Biochemist: The target is a Cupin 2 conserved barrel domain protein from Oceanithermus, and the binder is an 87-residue minibinder.

Target sequence: MKRKDLEGSPHGELFPGARAAAFGGRQTMLNHVVLDHGVTVPEHSHPEEQITYVLSGRLAFQIEDEVCEVAAGEAVWIPGGATHAVRALEPSVVLDVFSPVRPDLLERFGG

Starting design: GIPLDPEAYRRDPRALLRDFKRRQREAARRGEGPRAARELYFTFFTAKLELKDAAPPEQKPEIDRVRAELPREYRKGIAEVKAREAR

How does the design sit?

Structural biologist: All structures and verdicts on binding here come from computation, not experiment. Binder helix 3 lies across the target's strands, with Phe42 against target Ala60, Gln62, Val67, Ala85, Val86 and Arg87. Around it, binder Arg35 and Arg38 form salt bridges with target Glu43, binder Glu50 with target Arg87, and binder Asp53 with target Arg58. From helix 4, Tyr74 and Lys82 reach Asp65 in a target loop.

Biochemist: The first binder mutant is A68E/E80A. Neither helix 4 residue has a steady target contact. What happens?

Structural biologist: It is favored by the calculation and becomes the working design. The new residues don't engage the target either, so contacts don't explain the gain.

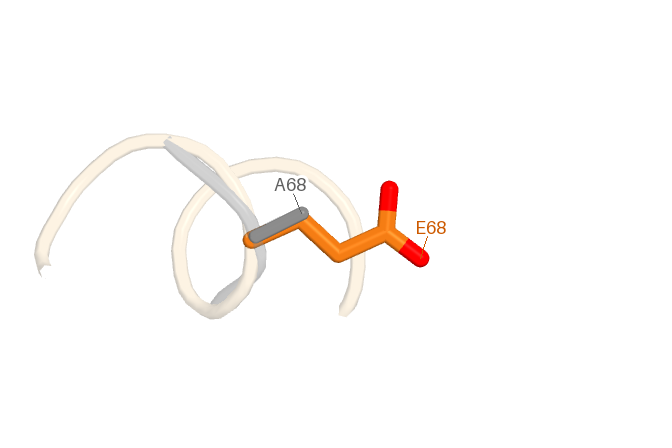
Close-up of A68E, with old side chains gray, new ones orange and target residues blue, though none is near enough to appear here. Each close-up shows one of several predicted models, with close polar atoms joined by dashes; only those that persist from model to model count as bonds in the text.

Biochemist: What about P34E/R67K/K82R? Of these, only Lys82 holds the target, through Asp65.

Structural biologist: This is expected to enhance affinity, and all three changes carry forward. Arg82 keeps the salt bridge, while Glu34 and Lys67 make no lasting contact. Binder Phe42 trades target Val67 for Phe61, and binder Phe45 gains target Ala60 and Cys68. Helix 3 may sit more snugly, but no single change can take the credit.

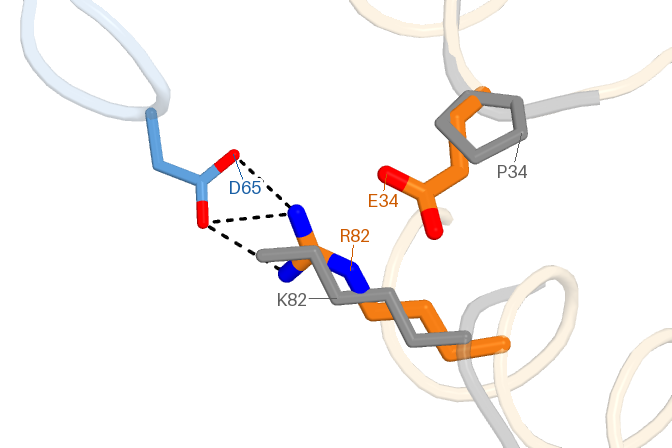
K82R and P34E, with target Asp65.

Biochemist: In F42M/I78E/R82H, Phe42 starts against the target's strands, Ile78 grazes target Asp65, and Arg82 pairs with that aspartate. How does it fare?

Structural biologist: The calculation strongly disfavors it and finds no reliable binding arrangement. Flexible methionine may replace the flat ring poorly, while the other changes probably make the surroundings of target Asp65 less positive.

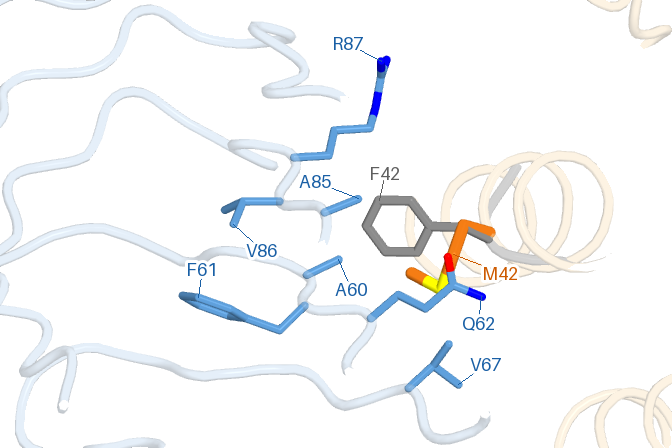
F42M overlaid on the earlier pose, with target residues including Ala60, Phe61 and Val86.

Biochemist: F42Y/R75H adds a hydroxyl to that same ring and replaces a helix 4 arginine with no regular target partner. The result?

Structural biologist: Affinity is expected to fall sharply, and the binder's placement becomes uncertain. The hydroxyl may lack room or a hydrogen-bond partner against the strands, although R75H could also contribute.

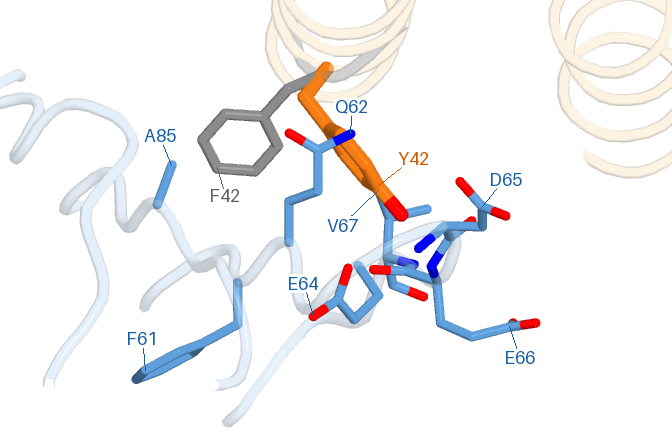
F42Y overlaid on the earlier pose, with target residues including Phe61, Gln62 and Ala85.

Biochemist: And Y41I/T46K? On helix 3, Tyr41 rests on target Val67 and Thr46 on target Arg87.

Structural biologist: It is heavily disfavored by the calculation, with no trustworthy complex. Lysine would put positive charge beside target Arg87, and isoleucine may cover target Val67 less well than a broad ring does.

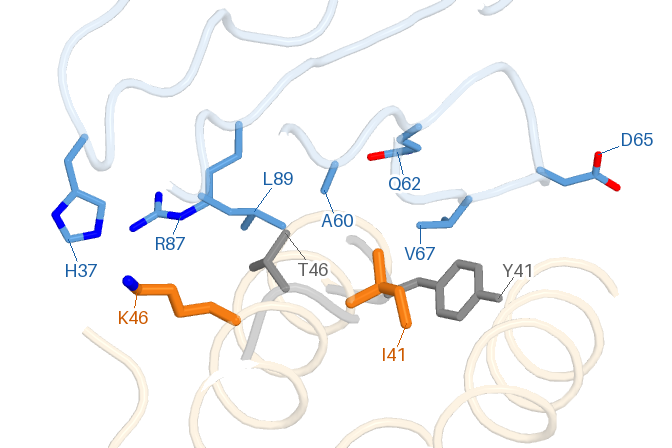
T46K and Y41I, with target residues including Val67 and Arg87.

Biochemist: R35M/D53F alters both ends of helix 3, where Arg35 leans on target Glu43 and Asp53 pairs with target Arg58. What follows?

Structural biologist: This mutant is expected to reduce affinity greatly. Met35 only brushes the glutamate, and Phe53 lies against the arginine without a salt bridge. Binder Phe45 also loses target Ala60, and binder Leu49 loses target Leu89. The charged ends may help keep the helix's nonpolar middle seated.

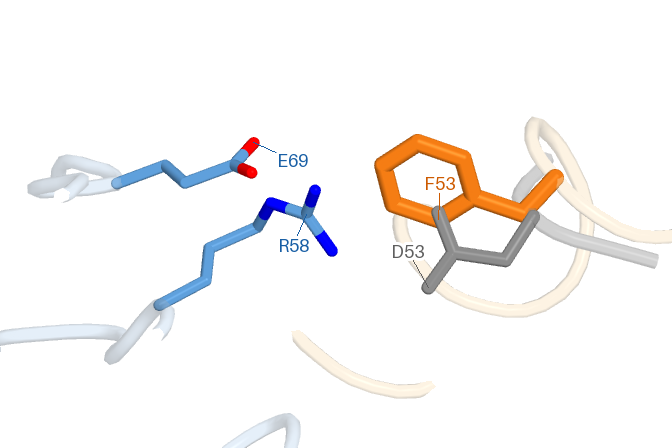
D53F, with target Arg58 and Glu69.

Biochemist: R35Q/Y74R changes the same neighbor of target Glu43, plus the tyrosine that lies against and hydrogen-bonds to target Asp65. How does that compare?

Structural biologist: It is disfavored by the calculation. Arg74 makes a salt bridge with target Asp65, but Gln35 hardly reaches target Glu43. Binder Arg38 gains packing against target Gln62, while binder Glu34 comes close to target Asp65. That repulsion and the lost packing may outweigh the new bridge.

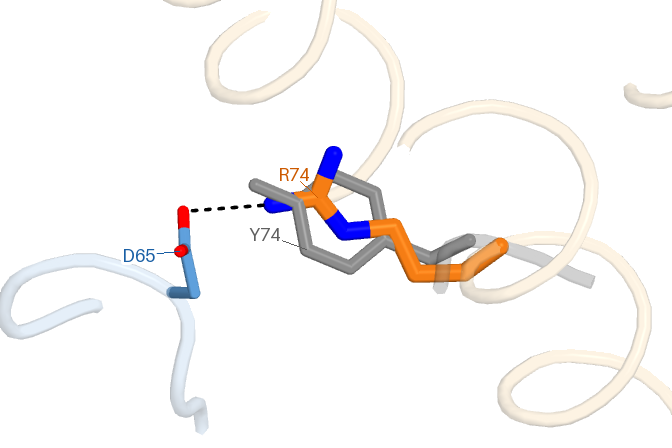
Y74R, with target Asp65.

Biochemist: Take Y41S/F42W/R82E. Tyr41 covers target Val67, Phe42 meets the strands, and Arg82 pairs with target Asp65.

Structural biologist: A large loss of affinity is expected, and no dependable pose emerges. Each change is suspect: serine offers little packing surface, tryptophan may be too bulky, and glutamate would face another negative charge.

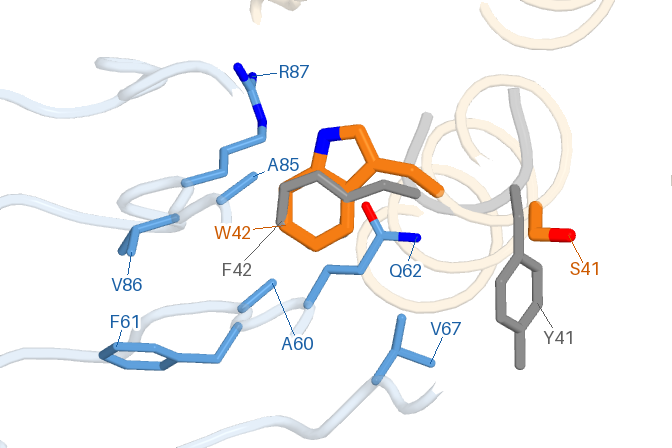
F42W and Y41S, with target residues including Phe61, Val67 and Val86.

Biochemist: E68A/Y74F restores alanine at a position without steady contact and removes the hydroxyl from the tyrosine bonded to target Asp65. What does that do?

Structural biologist: Predicted affinity is about the same, so the working design stays. Phe74 still lies against the aspartate without the hydrogen bond. The ring may matter more than its hydroxyl, though E68A could mask an effect.

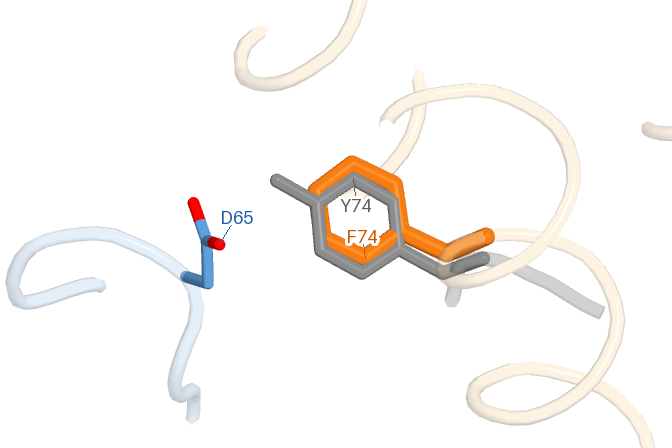
Y74F, with target Asp65.

Biochemist: F42V/Y74H replaces the rings on the target's strands and on its Asp65. What is the verdict?

Structural biologist: It is strongly disfavored by the calculation, which cannot place the binder with confidence. Valine is probably too short to span the patch that phenylalanine covers. Histidine's share of the loss cannot be separated out.

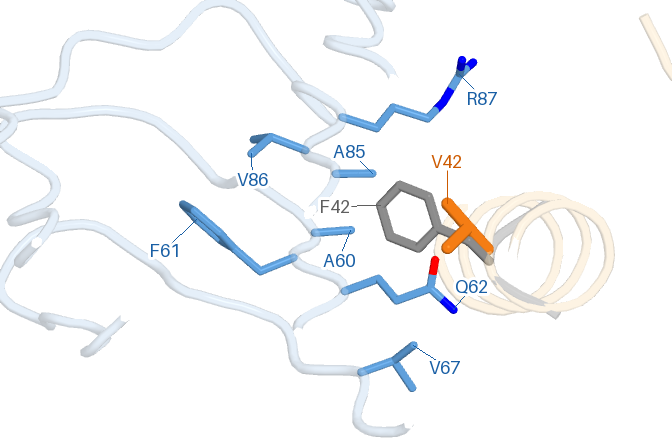
F42V overlaid on the earlier pose, with target residues including Ala60, Gln62 and Ala85.

Biochemist: How about R38T/Y74K? Arg38 packs and pairs with target Glu43 and has a backbone hydrogen bond with target Gln62. Tyr74 meets target Asp65.

Structural biologist: These changes are expected to reduce affinity severely, leaving the binding geometry unresolved. Threonine lacks arginine's reach and charge. Lysine could pair with the aspartate, but perhaps cannot replace the ring's packing.

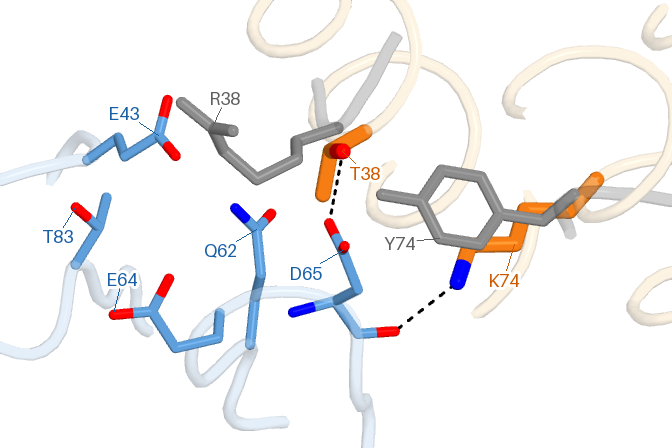
R38T and Y74K, with target residues including Glu43, Gln62 and Asp65.

Biochemist: And R35N/F42I, at the arginine beside target Glu43 and the ring on the strands?

Structural biologist: The calculation disfavors it by a wide margin and offers no convincing pose. Isoleucine is hydrophobic, but its branched shape may fit poorly where a flat ring lies. Asparagine may also fall short of the glutamate.

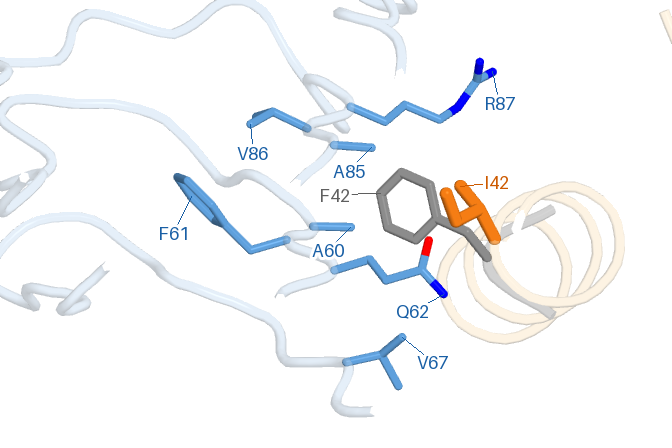
F42I overlaid on the earlier pose, with target residues including Phe61, Val86 and Arg87.

Biochemist: P3V/R23Q changes a binder loop and helix 2, at positions with no persistent target contact. Any effect?

Structural biologist: Expected affinity is essentially unchanged, and neither change is kept. The new residues also stay out of the interface, which probably accounts for that.

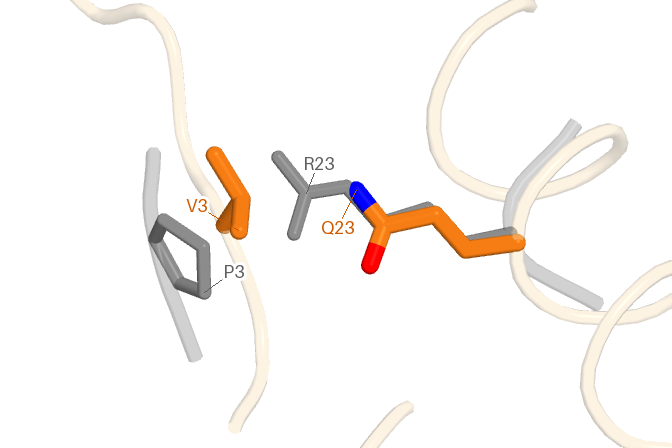
P3V and R23Q, with no target residue near enough to draw.

Biochemist: Consider R38S/F42L/R82W. Arg38 holds target Glu43 and Gln62, Phe42 covers the strands, and Arg82 bridges to target Asp65.

Structural biologist: Much weaker binding is predicted, with no credible docked arrangement. Two charged partners for the target's acidic loops disappear along with the central ring, so the damage could come from any of them.

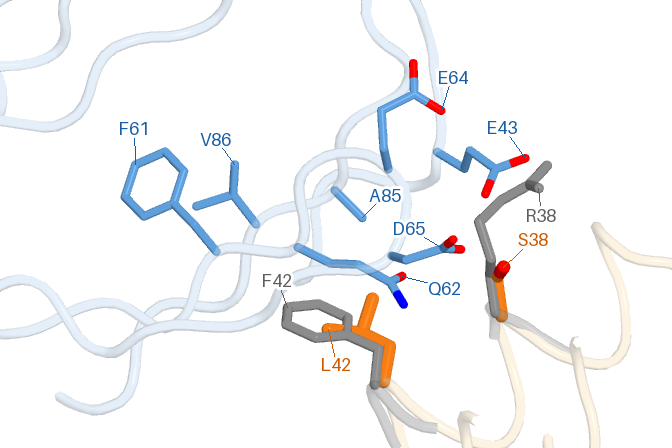
F42L and R38S overlaid on the earlier pose, with target residues including Glu43, Phe61 and Gln62.

Biochemist: T46V/K48V puts two valines in helix 3. Thr46 touches target Arg87, while Lys48 has no steady target partner. How does it come out?

Structural biologist: The pair is expected to enhance affinity, and both join the working design. Val46 still rests on target Arg87, and Val48 stays clear. Valine has nearly threonine's shape and may better suit the arginine's hydrocarbon stem, but the contacts are unchanged and either substitution could be responsible.

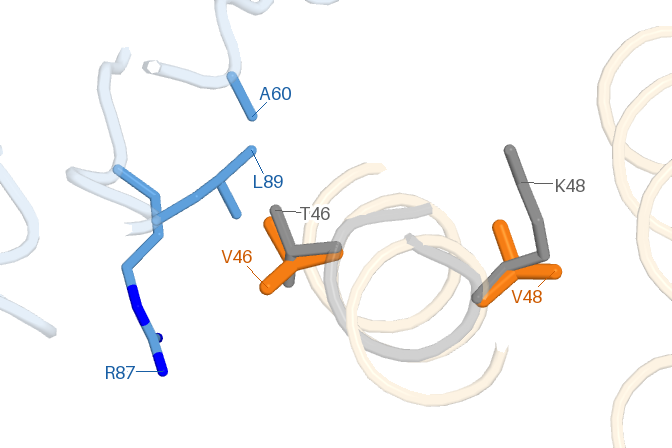
T46V and K48V, with target Ala60, Arg87 and Leu89.

Biochemist: What of I63W/R82K in helix 4? Ile63 has no regular target contact, and Arg82 pairs with target Asp65.

Structural biologist: The calculation has no real preference, so the working design stands. Lys82 keeps the bridge, suggesting either positive residue serves, and Trp63 doesn't engage. Binder Arg38 picks up target Glu64 and binder Lys67 pairs with target Glu69, without a net benefit.

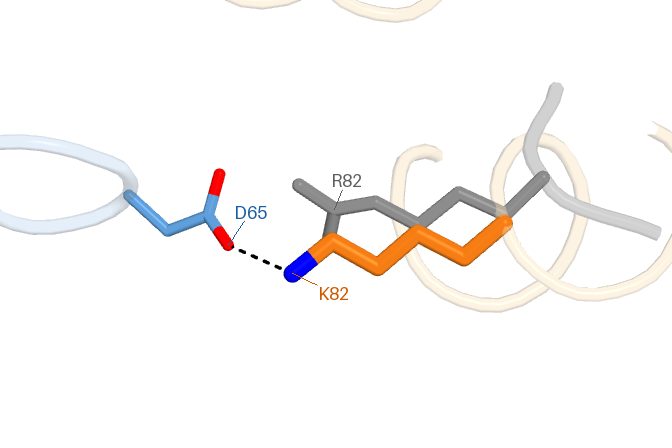
R82K, with target Asp65.

Biochemist: F42Q/F45M replaces the central ring on the strands and its neighbor, which covers target Ala60, Val67 and Cys68. What happens?

Structural biologist: It is expected to reduce affinity steeply. Gln42 retains only target Gln62, and Met45 only target Val67. Binder Arg38 loses its hydrogen bond with target Gln62, and binder Leu49 leaves target Leu89. Together, the two rings appear to seat the helix.

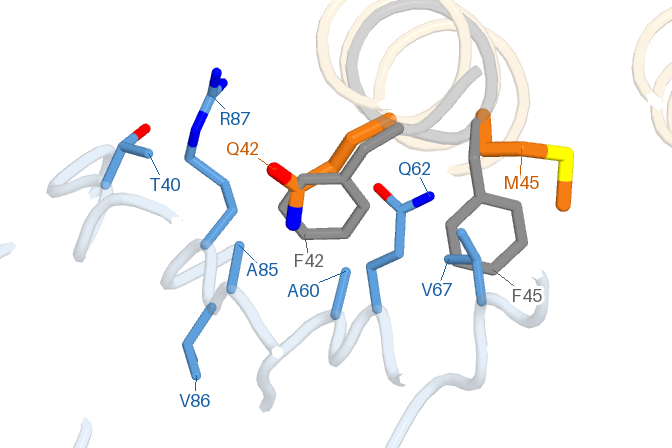
F42Q and F45M, with target residues including Ala60, Gln62 and Val67.

Biochemist: And A15G/I78M? Ala15 in helix 2 has no steady target contact, and Ile78 skims target Asp65.

Structural biologist: Predicted affinity holds about level, and the changes are not carried forward. Gly15 stays out of the interface and Met78 also just skims the aspartate, so both positions seem peripheral.

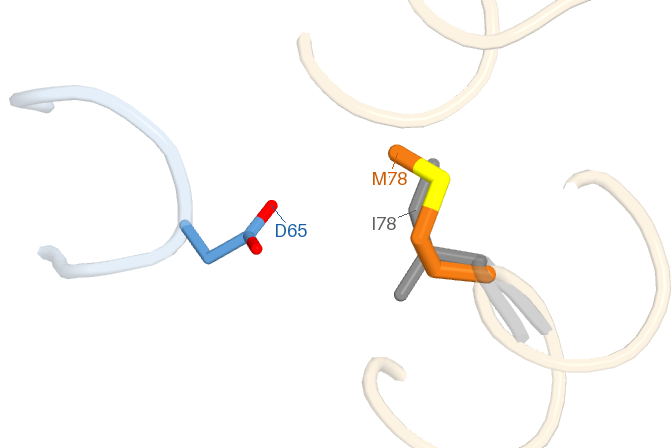
I78M, with target Asp65.

Biochemist: Which design is best overall?

Structural biologist: The one carrying P34E/T46V/K48V/R67K/A68E/E80A/K82R. It is strongly favored by the calculation over the start, and its interface is confidently predicted.

Final design: GIPLDPEAYRRDPRALLRDFKRRQREAARRGEGERAARELYFTFFVAVLELKDAAPPEQKPEIDRVKEELPREYRKGIAAVRAREAR

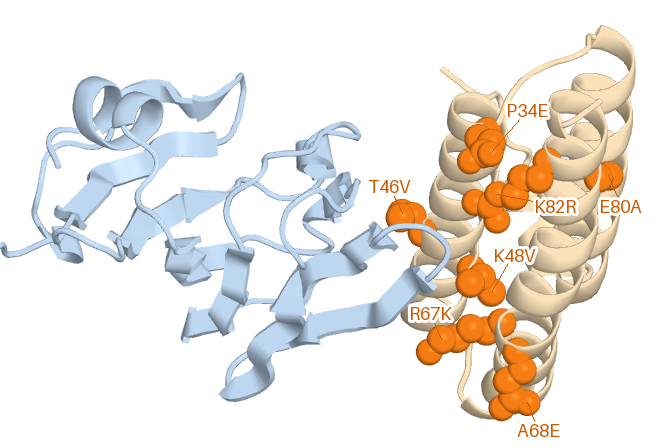
The whole final complex, target pale blue and binder pale orange, with side chains that differ from the start as orange spheres.

Biochemist: So what does this target want from a binder?

Structural biologist: The predictions favor a largely nonpolar helix face on the target's strands. Binder Phe42 is central, covering target Ala60 to Gln62 and Ala85 to Arg87. Every mutant replacing it is strongly disfavored, even with another aromatic residue, though each carries other changes too. Around it, the favored design has the rings of Tyr41 and Phe45 on target Val67, compact Val46 on target Arg87, and Leu49 on target Glu69 and Leu89.

At the rim, the predictions favor complementary charges: binder Arg35 and Arg38 for target Glu43, binder Glu50 for target Arg87, and binder Asp53 for target Arg58. Target Asp65 is suited by arginine or lysine at binder position 82, with tyrosine or phenylalanine at 74.

Judging from these combined changes, avoid reshaping the central ring, stripping the rim's salt bridges, or placing like charges beside target Asp65 or Arg87.